# A nanobody against a glycoside hydrolase family 16 protein

The target is a glycoside hydrolase family 16 protein from the Terrabacteria group.

Target sequence: MPLGDIPGWHQVFTEDFETAVPVGSFPGTVYASRWGVYPDGRHDTSGHGTYYPSRVLSVSHGVLNMYLHTEIINGAAVHMVSAPVAHLPALEGQPYGRYSVRFRADPVAGYKTAWLLWPDSGLWPAEGEIDFPEGNLNGSIYAFMHYANPAGGQAAFRTGATYAGWHIATIDWQPGKVTFVLDGQLVGVSTTQVPANPMNYVLQTETQLSGGSPSNAAAGNVQVDWVVVYSRA

Starting nanobody, numbered sequentially along the chain: QVQLQESGGGLVQAGGSLRLSCAASGSTVDGYIMGWYRQAPGKQRELVAVIVGDSTKYADSVKGRFTISRDNAKNTVYLQMDSLRPEDTAVYYCNARDVDFPKEAYWGQGTQVTVSS

The predicted pose of the binder on its target:
């Protein structure tokens, strides 16, 4: 995990998941100052999955585990996902930042990441959105910048990497410019209608947006080793 | 579901002051990131000030002139606007965002502020 400032950036958030917590206990007292979670029972974007942090999230062996799986509740299949929300008081009311995460996932069909910066205002697509890493867990990792434009539109970049190995994804978000970096390699740069309003940082997992529901037998982990966030110096 | 109603807008001369109020119902304001935004004609809506707990942040254009505050007993958020300038003329909107579910954001109807030179 990178520690300390870098040129142009103040480090304002670090998380290395060093304290173990079992399923049902995240964030708990250990993590609540740094993390919130989308509450149990809310439907995901496709409508086929349900956020269920109390059955998905744990910390063990220095990693956050997001166990994506299906449970039968009252005779119905519930495809369980989660979305930890970073508590970033130093960035409240301010746009921009540098966001780095070390992650991997099992290549489980039917599930995806959509880790994102989402506008604090909720004015979408007018204020835009920044997504990295995003993709189906059995496919390639992508980055997206949704234009700050009421008409919508986006820039999209394919990394060529898959989720099975450990990766470091970086969003470098400055006035007029978003840069995506994977494992020190440039993935893409977007300078068109770049978001300029404050955003939340969310480690959102979901069911796939196309191709229907996951199979009930599909199960596996998305894992996070560390997260670091910087404000502009 | 949170409902927000702004009040306190009006016409004021440059250098004057106004206090905007945002009354909330349906939930308490202390569970939300509360903010004031403004939108001038032909421009994008922009953040003016935000309050979370006891922490406040301001747009550079209003620092030192505007103060956001909260009264939990009245379930109300305020924007005190001092040393007003013609460029502060806009519709001012109150916004509430759930700290742990940012997809749920709520807006008031807005209140007009007009600063004459």
């Amino acid at each position: 995990m990178p520690l300390g400032d870098i040129p142009g950036w103040h480090q304002v958030f670090t998380e290395d998941f060093e304290t173990a917590v079992p399923v049902g206990s995240f964030p708990g007292t250990v993590y609540a100052s740094r993390w919130g979670v989308y509450p149990d029972g809310r439907h995901d974007t496709s409508g086929h999955g349900t956020y269920y942090p109390s059955r998905v999230l744990s910390v063990s062996h220095g990693v956050l585990n997001m166990y994506l799986h299906t449970e039968i509740i009252n005779g119905a299949a519930v495809h369980m996902v989660s979305a930890p929300v970073a508590h970033l008081p130093a960035l409240e009311g301010q746009p921009y930042g540098r966001y780095s995460v070390r992650f991997r996932a099992d290549p489980v069909a039917g599930y995806k990441t959509a880790w994102l910066l989402w506008p604090d205002s909720g004015l979408w697509p007018a204020e835009g959105e920044i997504d990295f890493p995003e993709g189906n867990l059995n496919g390639s990792i992508y980055a997206f910048m949704h234009y700050a434009n009421p008409a919508g539109g986006q820039a999209a970049f394919r990394t060529g990497a898959t989720y099975a190995g450990w990766h470091i994804a970086t969003i470098d978000w400055q006035p007029g410019k978003v840069t995506f970096v994977l494992d020190g390699q440039l993935v893409g740069v977007s300078t068109t209608q770049v978001p300029a309003n404050p955003m939340n940082y969310v480690l959102q997992t979901e069911t796939q947006l196309s191709g229907g529901s996951p199979s009930n037998a599909a199960a596996g982990n998305v894992q996070v080793d560390w997260v670091v966030v910087y404000s502009r110096a | 579901q949170v409902q927000l109603q702004e009040s306190g807008g009006g016409l004021v001369q440059a250098g004057g002051s106004l206090r905007l109020s945002c009354a909330a119902s349906g939930s308490t304001v202390d569970g939300y990131i509360m903010g004031w935004y403004r939108q001038a004609p032909g421009k994008q809506r922009e953040l003016v000030a935000v309050i979370v707990g006891d922490s406040t942040k301001y747009a550079d254009s209003v620092k030192g002139r505007f103060t956001i505050s909260r009264d939990n007993a009245k379930n109300t958020v305020y924007l005190q606007m001092d040393s007003l300038r013609p460029e502060d003329t806009a519709v001012y909107y109150c916004n509430a965002r759930d700290v742990d579910f940012p997809k749920e954001a709520y807006w008031g109807q807005g209140t007009q502020v007009t600063v004459s030179s």

All structures here come from a model, and every effect on binding is a prediction from scoring those structures, not a measurement.

## CDR3 and the target's charged residues

Round 1 makes the mutation Glu104→Tyr in the nanobody's CDR3, and it is predicted to be deleterious. Glu104 forms a salt bridge with target Arg42, whereas tyrosine only grazes that residue. An aromatic ring can stack against an arginine, but here it apparently offers too little to replace the charge pair. The starting design remains the baseline.

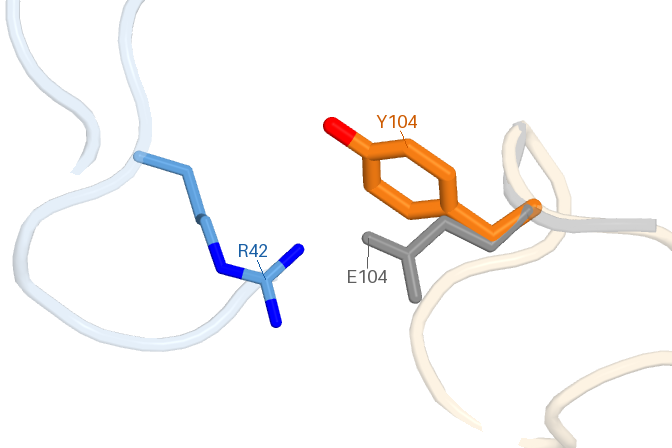
Glu104→Tyr beside target Arg42, with the old side chain in gray, the new one in orange and the target's residues in blue, as in all the close-ups. Dashes in these pictures mark polar contacts in a single prediction; the text follows the consensus of the predictions, so the two can differ.

Round 2 combines Phe101→Lys with Lys103→Ser, and the result is far inferior by the score. In the baseline, Phe101 lies against target Tyr38, Pro39 and Arg42, while Lys103 hydrogen-bonds to target Gln204. The variant has no reliable modelled pose, so we cannot read its contacts. Trading a ring for a positive charge beside Arg42 could be costly, and serine may be too short to reach Gln204, but the two effects cannot be separated. Neither mutation is kept.

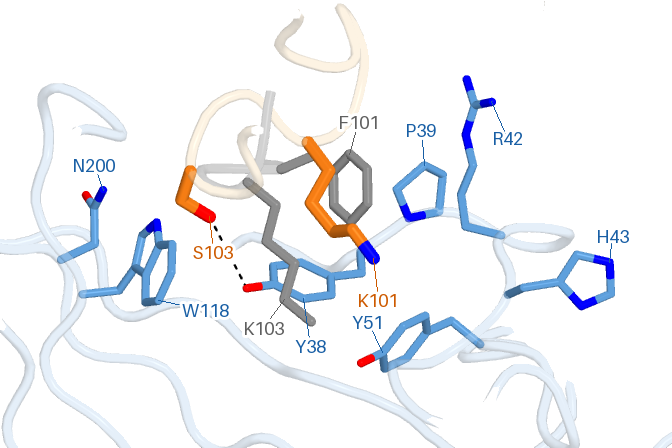
Phe101→Lys and Lys103→Ser, with target residues including Tyr38, Pro39, Arg42 and Trp118.

In round 3, Val52→Ala in CDR2 and Arg97→Lys in CDR3 are together predicted to be deleterious. Valine and alanine both just brush target Glu92, so the visible change is at position 97. Arginine makes a salt bridge with Glu92, rests against target Asp120 and Asn200, and hydrogen-bonds to Asn200. Lysine keeps that hydrogen bond and pairs with Asp120, but gives up Glu92 and the packing against Asn200. Its single amino group probably cannot span what a broad guanidinium can, although the alanine may contribute too. The baseline stands.

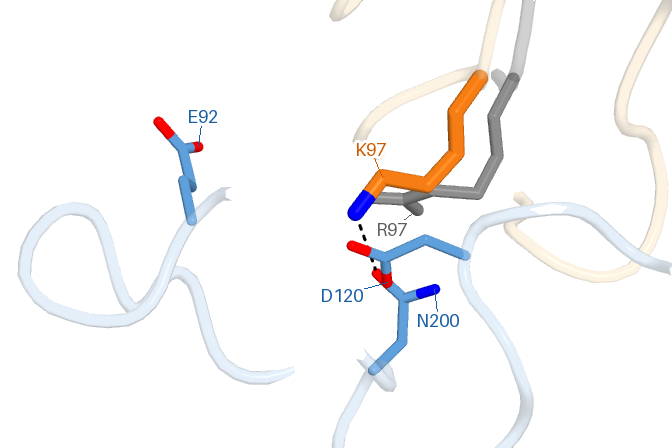
Arg97→Lys among target Glu92, Asp120 and Asn200.

Round 4 tries Ala105→Glu, which is predicted to be strongly deleterious. Ala105 sits at the edge of contact with the target loop of Asp120, Ser121 and Gly122, and with glutamate the model finds no dependable pose. A long acidic side chain might crowd this loop or be repelled by Asp120. Alanine stays.

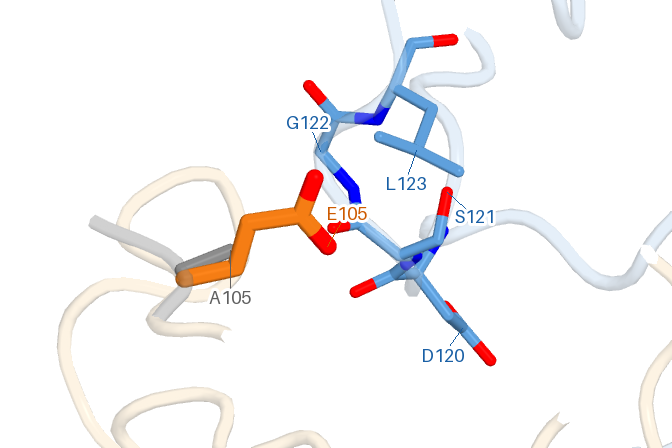
Ala105→Glu, laid onto the earlier design's pose, beside target Asp120, Ser121, Gly122 and Leu123.

## The middle of CDR3

Round 5 enlarges two neighbours, Asp100→Glu and Phe101→Trp, and the variant is inferior by the score. Glu100 keeps the aspartate's contact with target Gly36 and its hydrogen bond to target His87, and adds a hydrogen bond to the backbone of target Val37. Trp101 covers the same residues as phenylalanine and also reaches target Tyr51. Nearby, the backbone of binder Pro102 gains a hydrogen bond to target Trp118, while binder Arg97 stops packing against Asn200. These mostly added contacts do not explain the outcome, a reminder that touching more of the target need not mean fitting it better. Both mutations are dropped.

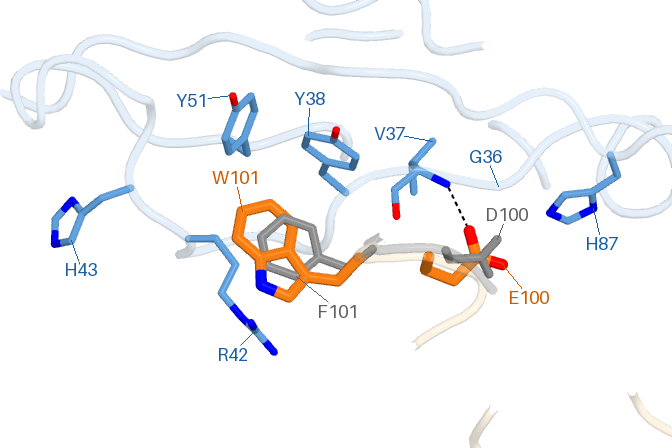
Asp100→Glu and Phe101→Trp, with target Gly36, Val37, Tyr38, Arg42, Tyr51 and His87.

In round 6 the mutations are Pro102→Ile and Lys103→Tyr, and the pair is predicted to be beneficial. Proline touches target Tyr38 and Asn200. Isoleucine keeps both and extends onto Leu116, Trp118 and Val202, a hydrophobic patch on the target's strands, while its backbone hydrogen-bonds to Trp118. Tyr103 preserves the hydrogen bond that lysine makes to Gln204 and adds packing against Tyr38, Trp118 and Gln204 itself.

Around them, binder Phe101 exchanges target Pro39 for Tyr51, and Arg97 loses its packing against Asn200. Burial of nonpolar surface is the likely source of the gain, though this round cannot divide the credit. Both mutations enter the baseline.

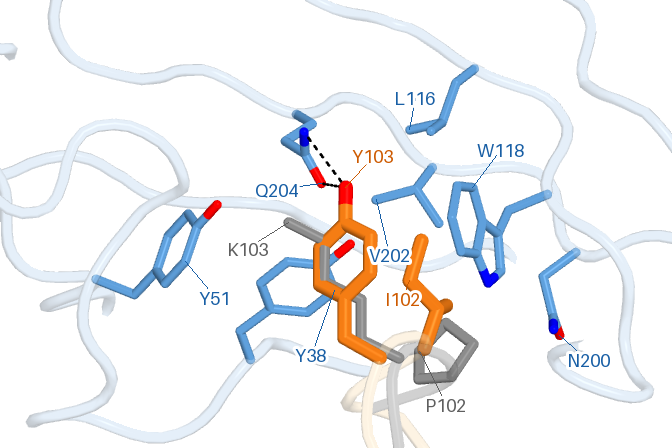
Pro102→Ile and Lys103→Tyr against target Tyr38, Leu116, Trp118, Asn200, Val202 and Gln204.

Asp100→Ser with Phe101→Leu, in round 7, is far inferior to this new baseline by the score. Asp100 had been in contact with target Gly36 and His87, and Phe101 with Tyr38, Arg42 and Tyr51. No trustworthy pose emerges for the variant. Serine lacks the carboxylate and leucine the flat ring, so either could weaken this part of the loop's hold. The baseline is unchanged.

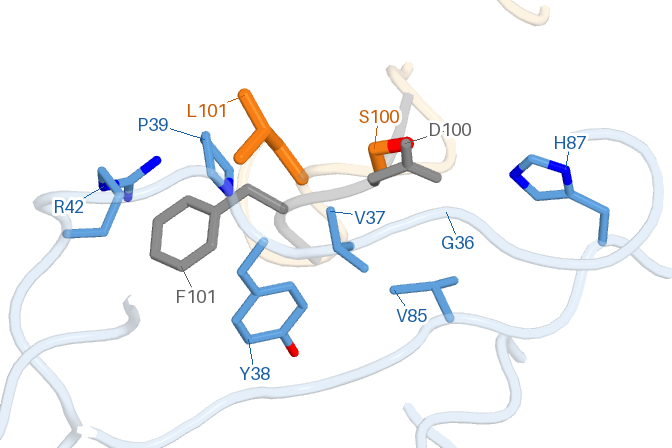
Asp100→Ser and Phe101→Leu, with target Gly36, Tyr38, Pro39, Arg42 and His87.

## CDR2 and target Glu92

Round 8 brings Val52→Arg and Lys57→Ile, both in CDR2, and this design is superior by the score. Val52 has no consistent contact with the target, but arginine is long enough to form a salt bridge with Glu92. Ile57 lies against Glu92 as the lysine does, while giving up the lysine's hydrogen bond to the backbone of target Pro89. In effect a positive charge moves to a position from which it can pair with the acid. That is a plausible reason for the gain, though neither mutation is tested alone. Both are carried forward.

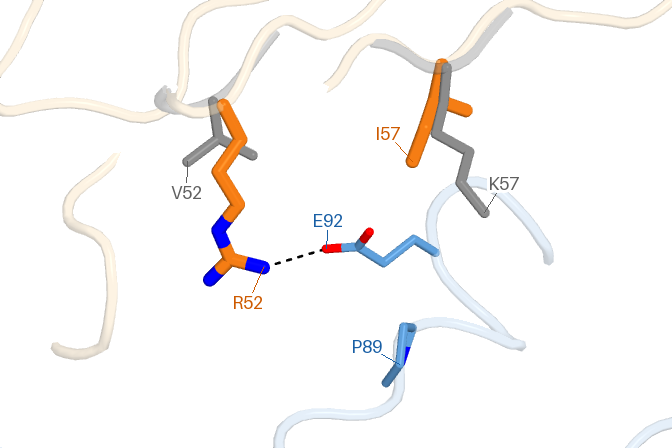
Val52→Arg and Lys57→Ile near target Pro89 and Glu92.

Round 9 pairs Ile57→Tyr with Ala105→Pro in CDR3, a combination predicted to be strongly deleterious. Where isoleucine sits against Glu92, tyrosine only skims target Leu91, Glu92 and Pro95. Pro105, like alanine, makes marginal contact with target Ser121 and Gly122. The nanobody as a whole shifts, bringing its framework Leu47 onto target Pro198 and taking Ile102 off target Leu116. Either the bulky ring or proline's constraint on the backbone could cause this movement, and neither is adopted.

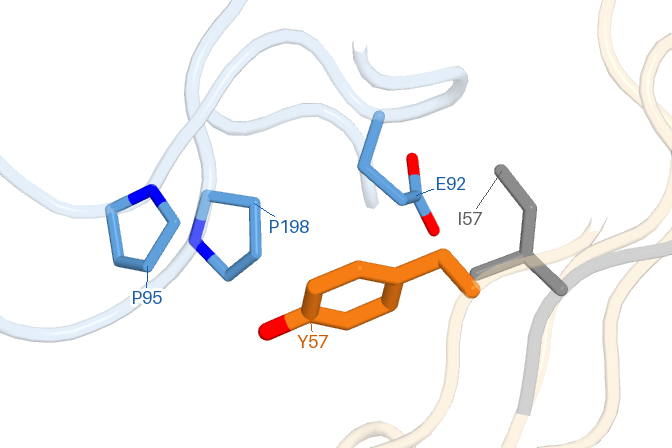
Ile57→Tyr with target Glu92, Pro95 and Pro198.

## The patch around target Trp118

Round 10 changes only Ile102→Trp, and the variant is far inferior by the score. Tryptophan touches target Val85 and Asn200, but loses isoleucine's packing against Tyr38, Leu116, Trp118 and Val202, along with the backbone hydrogen bond to Trp118. The rigid indole seems too large for the space that isoleucine fills, so hydrophobicity alone is not enough. Ile102 is retained.

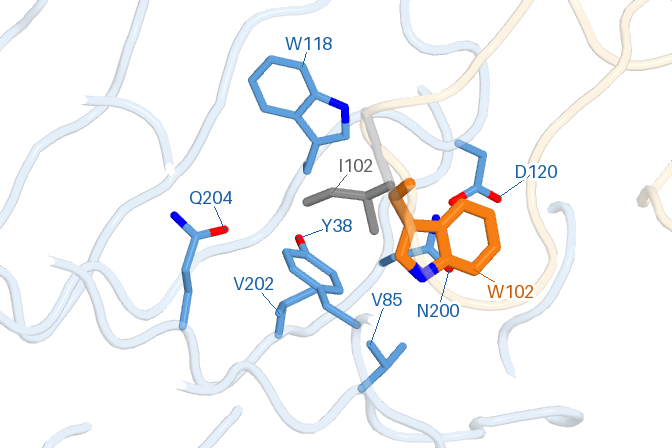
Ile102→Trp with target Tyr38, Val85, Trp118, Asn200 and Val202.

For round 11, Phe101→Tyr accompanies Ile102→Pro, and the predicted effect is strongly deleterious. Tyr101 stays against target Tyr38 and Arg42 but exchanges Tyr51 for Pro39. Proline, the starting residue at 102, again reaches only Tyr38 and Asn200, and the backbone hydrogen bond to Trp118 disappears. Binder Asp100 also slips off target Gly36. Uncovering the hydrophobic patch probably accounts for some of the loss, although the new hydroxyl at 101 may share the blame. The baseline holds.

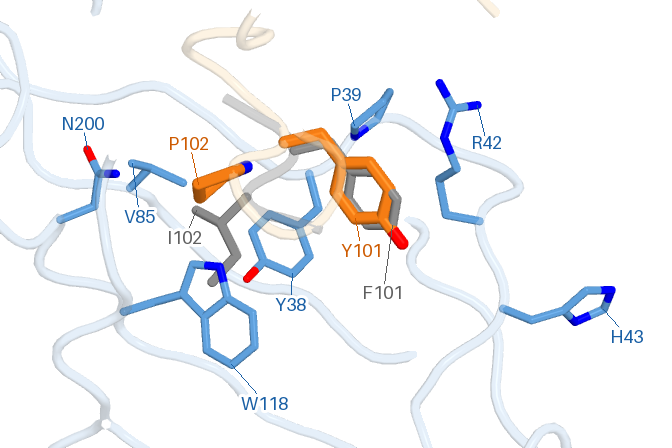
Phe101→Tyr and Ile102→Pro, with target Tyr38, Pro39, Arg42, Trp118 and Asn200.

Ile102→Ser, the mutation in round 12, is predicted to be deleterious. Serine hydrogen-bonds to target Tyr38 and Asn200, still lies against Tyr38 and Trp118, and keeps the backbone hydrogen bond to Trp118. Binder Phe101 also regains target Pro39. But serine cannot reach Leu116 or Val202, and its polar contacts apparently do not make up for that. The penalty is milder than for tryptophan, which suggests that underfilling this site costs less than overfilling it. Isoleucine stays.

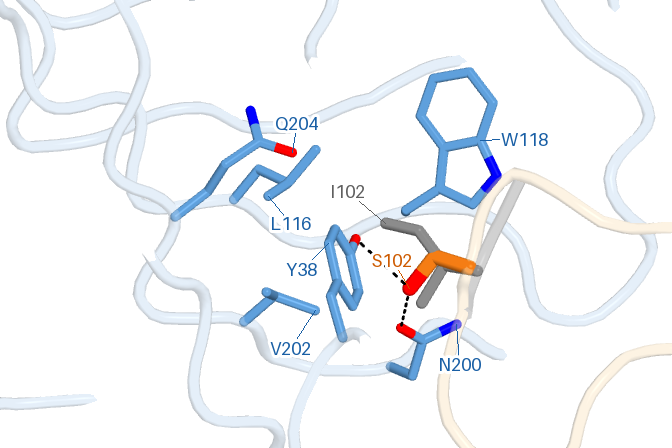
Ile102→Ser with target Tyr38, Leu116, Trp118, Asn200, Val202 and Gln204.

## The loop at target Ser121 and the rest of CDR3

Round 13 introduces Ala105→Thr, which is superior by the score. Alanine only just reaches target Ser121 and Gly122, whereas threonine sits properly against both. A small, branched, uncharged side chain seems to close the gap without the length or charge of the glutamate in round 4. Thr105 joins the baseline.

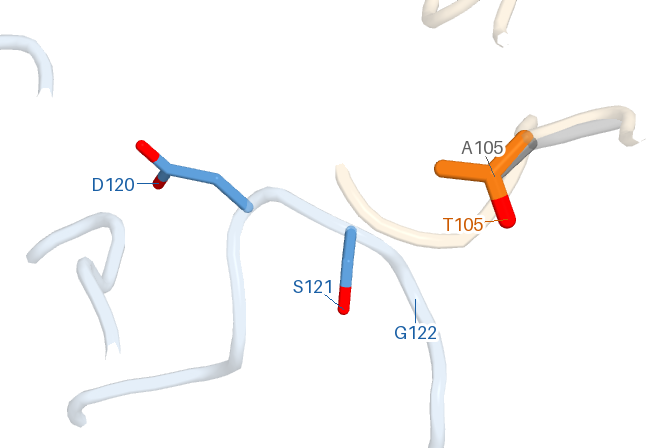
Ala105→Thr beside target Asp120, Ser121 and Gly122.

Round 14 takes Arg97→Lys on its own, and it is predicted to be deleterious. In this baseline, arginine forms salt bridges with both target Glu92 and Asp120. Lysine still lies against Asp120 and hydrogen-bonds to its backbone, but makes neither salt bridge. The nanobody's framework Trp107 also loses its hydrogen bond to the backbone of target Ser121. This supports the reading of round 3, that the guanidinium's shape matters as well as its charge. Arg97 is kept.

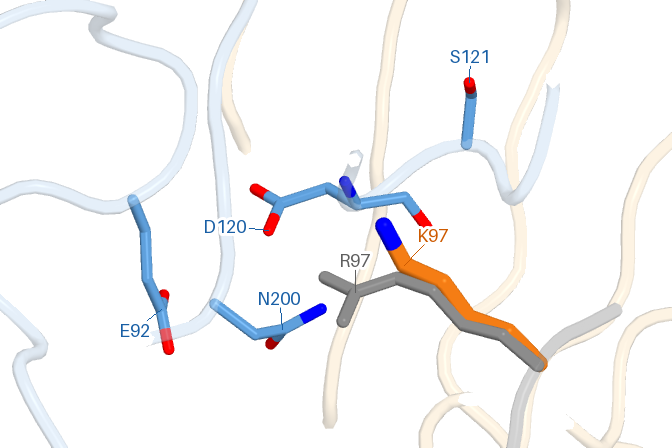
Arg97→Lys with target Glu92, Asp120, Ser121 and Asn200.

With Asn95→Asp, at the base of CDR3, round 15 gives a design far inferior by the score. Both side chains make only glancing contact with target Ser121, so the contacts do not explain the loss. One possibility is that a charge is poorly tolerated in a sheltered spot near the loop carrying target Asp120. Asparagine remains.

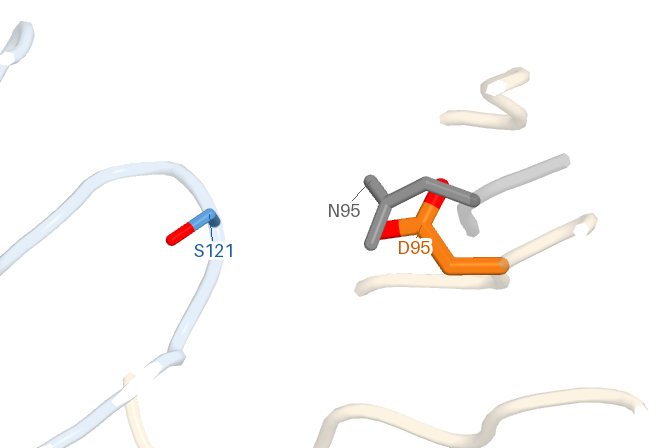
Asn95→Asp near target Ser121.

Round 16 tests Asp100→Glu alone, and the prediction is that it is deleterious. Glutamate touches target Gly36 and hydrogen-bonds to His87 just as aspartate does, so again the contacts offer no explanation. The longer side chain may pay more in flexibility or strain to make the same interactions. This could also be part of the loss in round 5, and the baseline keeps Asp100.

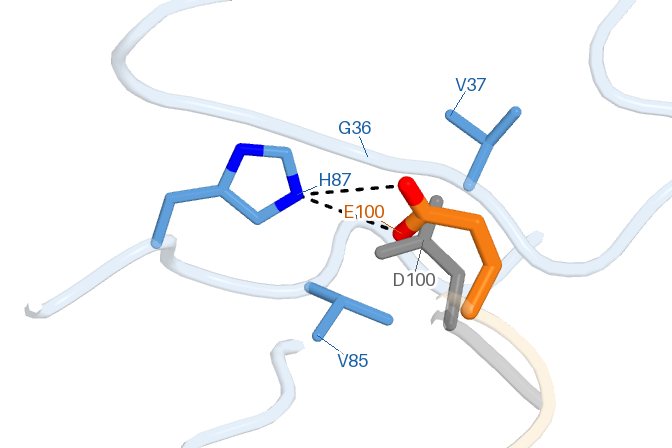
Asp100→Glu with target Gly36, Val37, Val85 and His87.

In round 17, Tyr103→Val is predicted to be strongly deleterious. Valine keeps contact with target Trp118 but loses Tyr38 and Gln204, including the hydrogen bond to the latter. The effect spreads along the binder's loop: Asp100 lets go of target Gly36 and His87, and Ile102 of Leu116, although Phe101 picks up Pro39. The tyrosine therefore appears to help seat its neighbours as well as making its own contacts. Valine is not adopted.

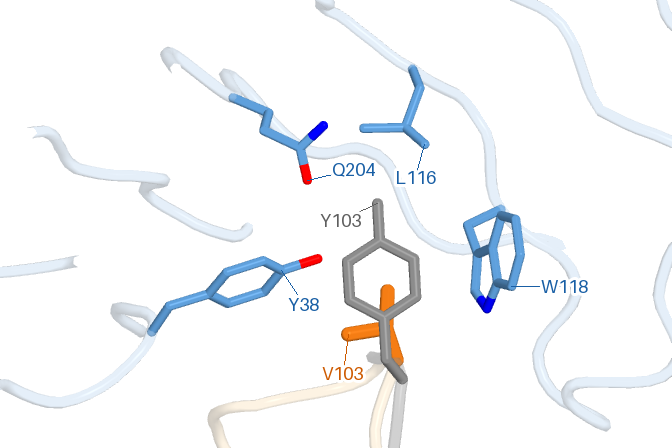
Tyr103→Val with target Tyr38, Leu116, Trp118 and Gln204.

## The resulting complex

The best design is the baseline set in round 13, carrying Val52→Arg, Lys57→Ile, Pro102→Ile, Lys103→Tyr and Ala105→Thr. It is far superior to the starting nanobody by the score, and its interface is modelled with confidence.

Final sequence: QVQLQESGGGLVQAGGSLRLSCAASGSTVDGYIMGWYRQAPGKQRELVAVIRGDSTIYADSVKGRFTISRDNAKNTVYLQMDSLRPEDTAVYYCNARDVDFIYETYWGQGTQVTVSS

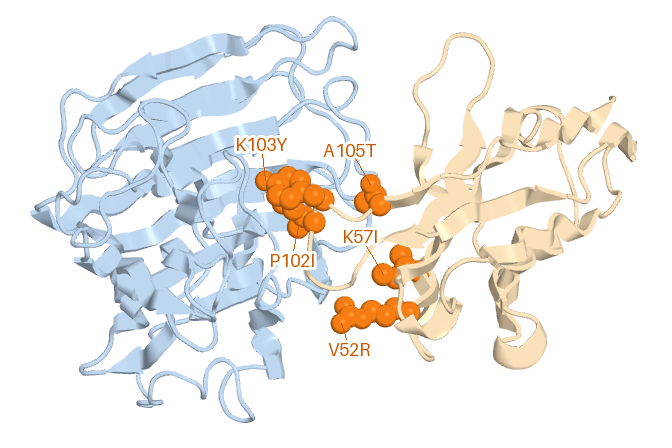
The whole final complex, with the target in pale blue, the nanobody in pale orange and the side chains that differ from the start as orange spheres.

## What the target wants from a binder

The predictions favor an interface carried by CDR3, with a nonpolar centre on the target's Tyr38 and Trp118. Binder position 102 does best with a medium-sized aliphatic residue, isoleucine, that reaches target Leu116 and Val202. Position 103 suits tyrosine, which offers both a ring for packing and a hydrogen bond to target Gln204. Phenylalanine at 101 covers target Tyr38, Arg42 and Tyr51, though its alternatives are only tested alongside other mutations.

Around this centre, the predictions favor specific polar partners: binder Arg97 for target Glu92 and Asp120, the short Asp100 for target His87, and Glu104 for target Arg42. Threonine at 105 fits against target Ser121 and Gly122. In the nanobody's framework, Tyr37, Arg45 and Trp107 cover that same loop at Ser121 and Leu123, and Leu47 meets target Gly93, but none of these is varied. In CDR2, Arg52 and Ile57 are favored as a pair near target Glu92. The Arg52 salt bridge is not among the final model's contacts, however, so it is less certain than the Ile57 packing.

The predictions argue against new acids at binder positions 95 and 105, an oversized or small polar side chain at 102, valine in place of the ring at 103, and tyrosine in place of the acid at 104. They also disfavor two swaps that look conservative, lysine for Arg97 and glutamate for Asp100, which suggests that this target asks for the length and shape of a side chain as much as its charge.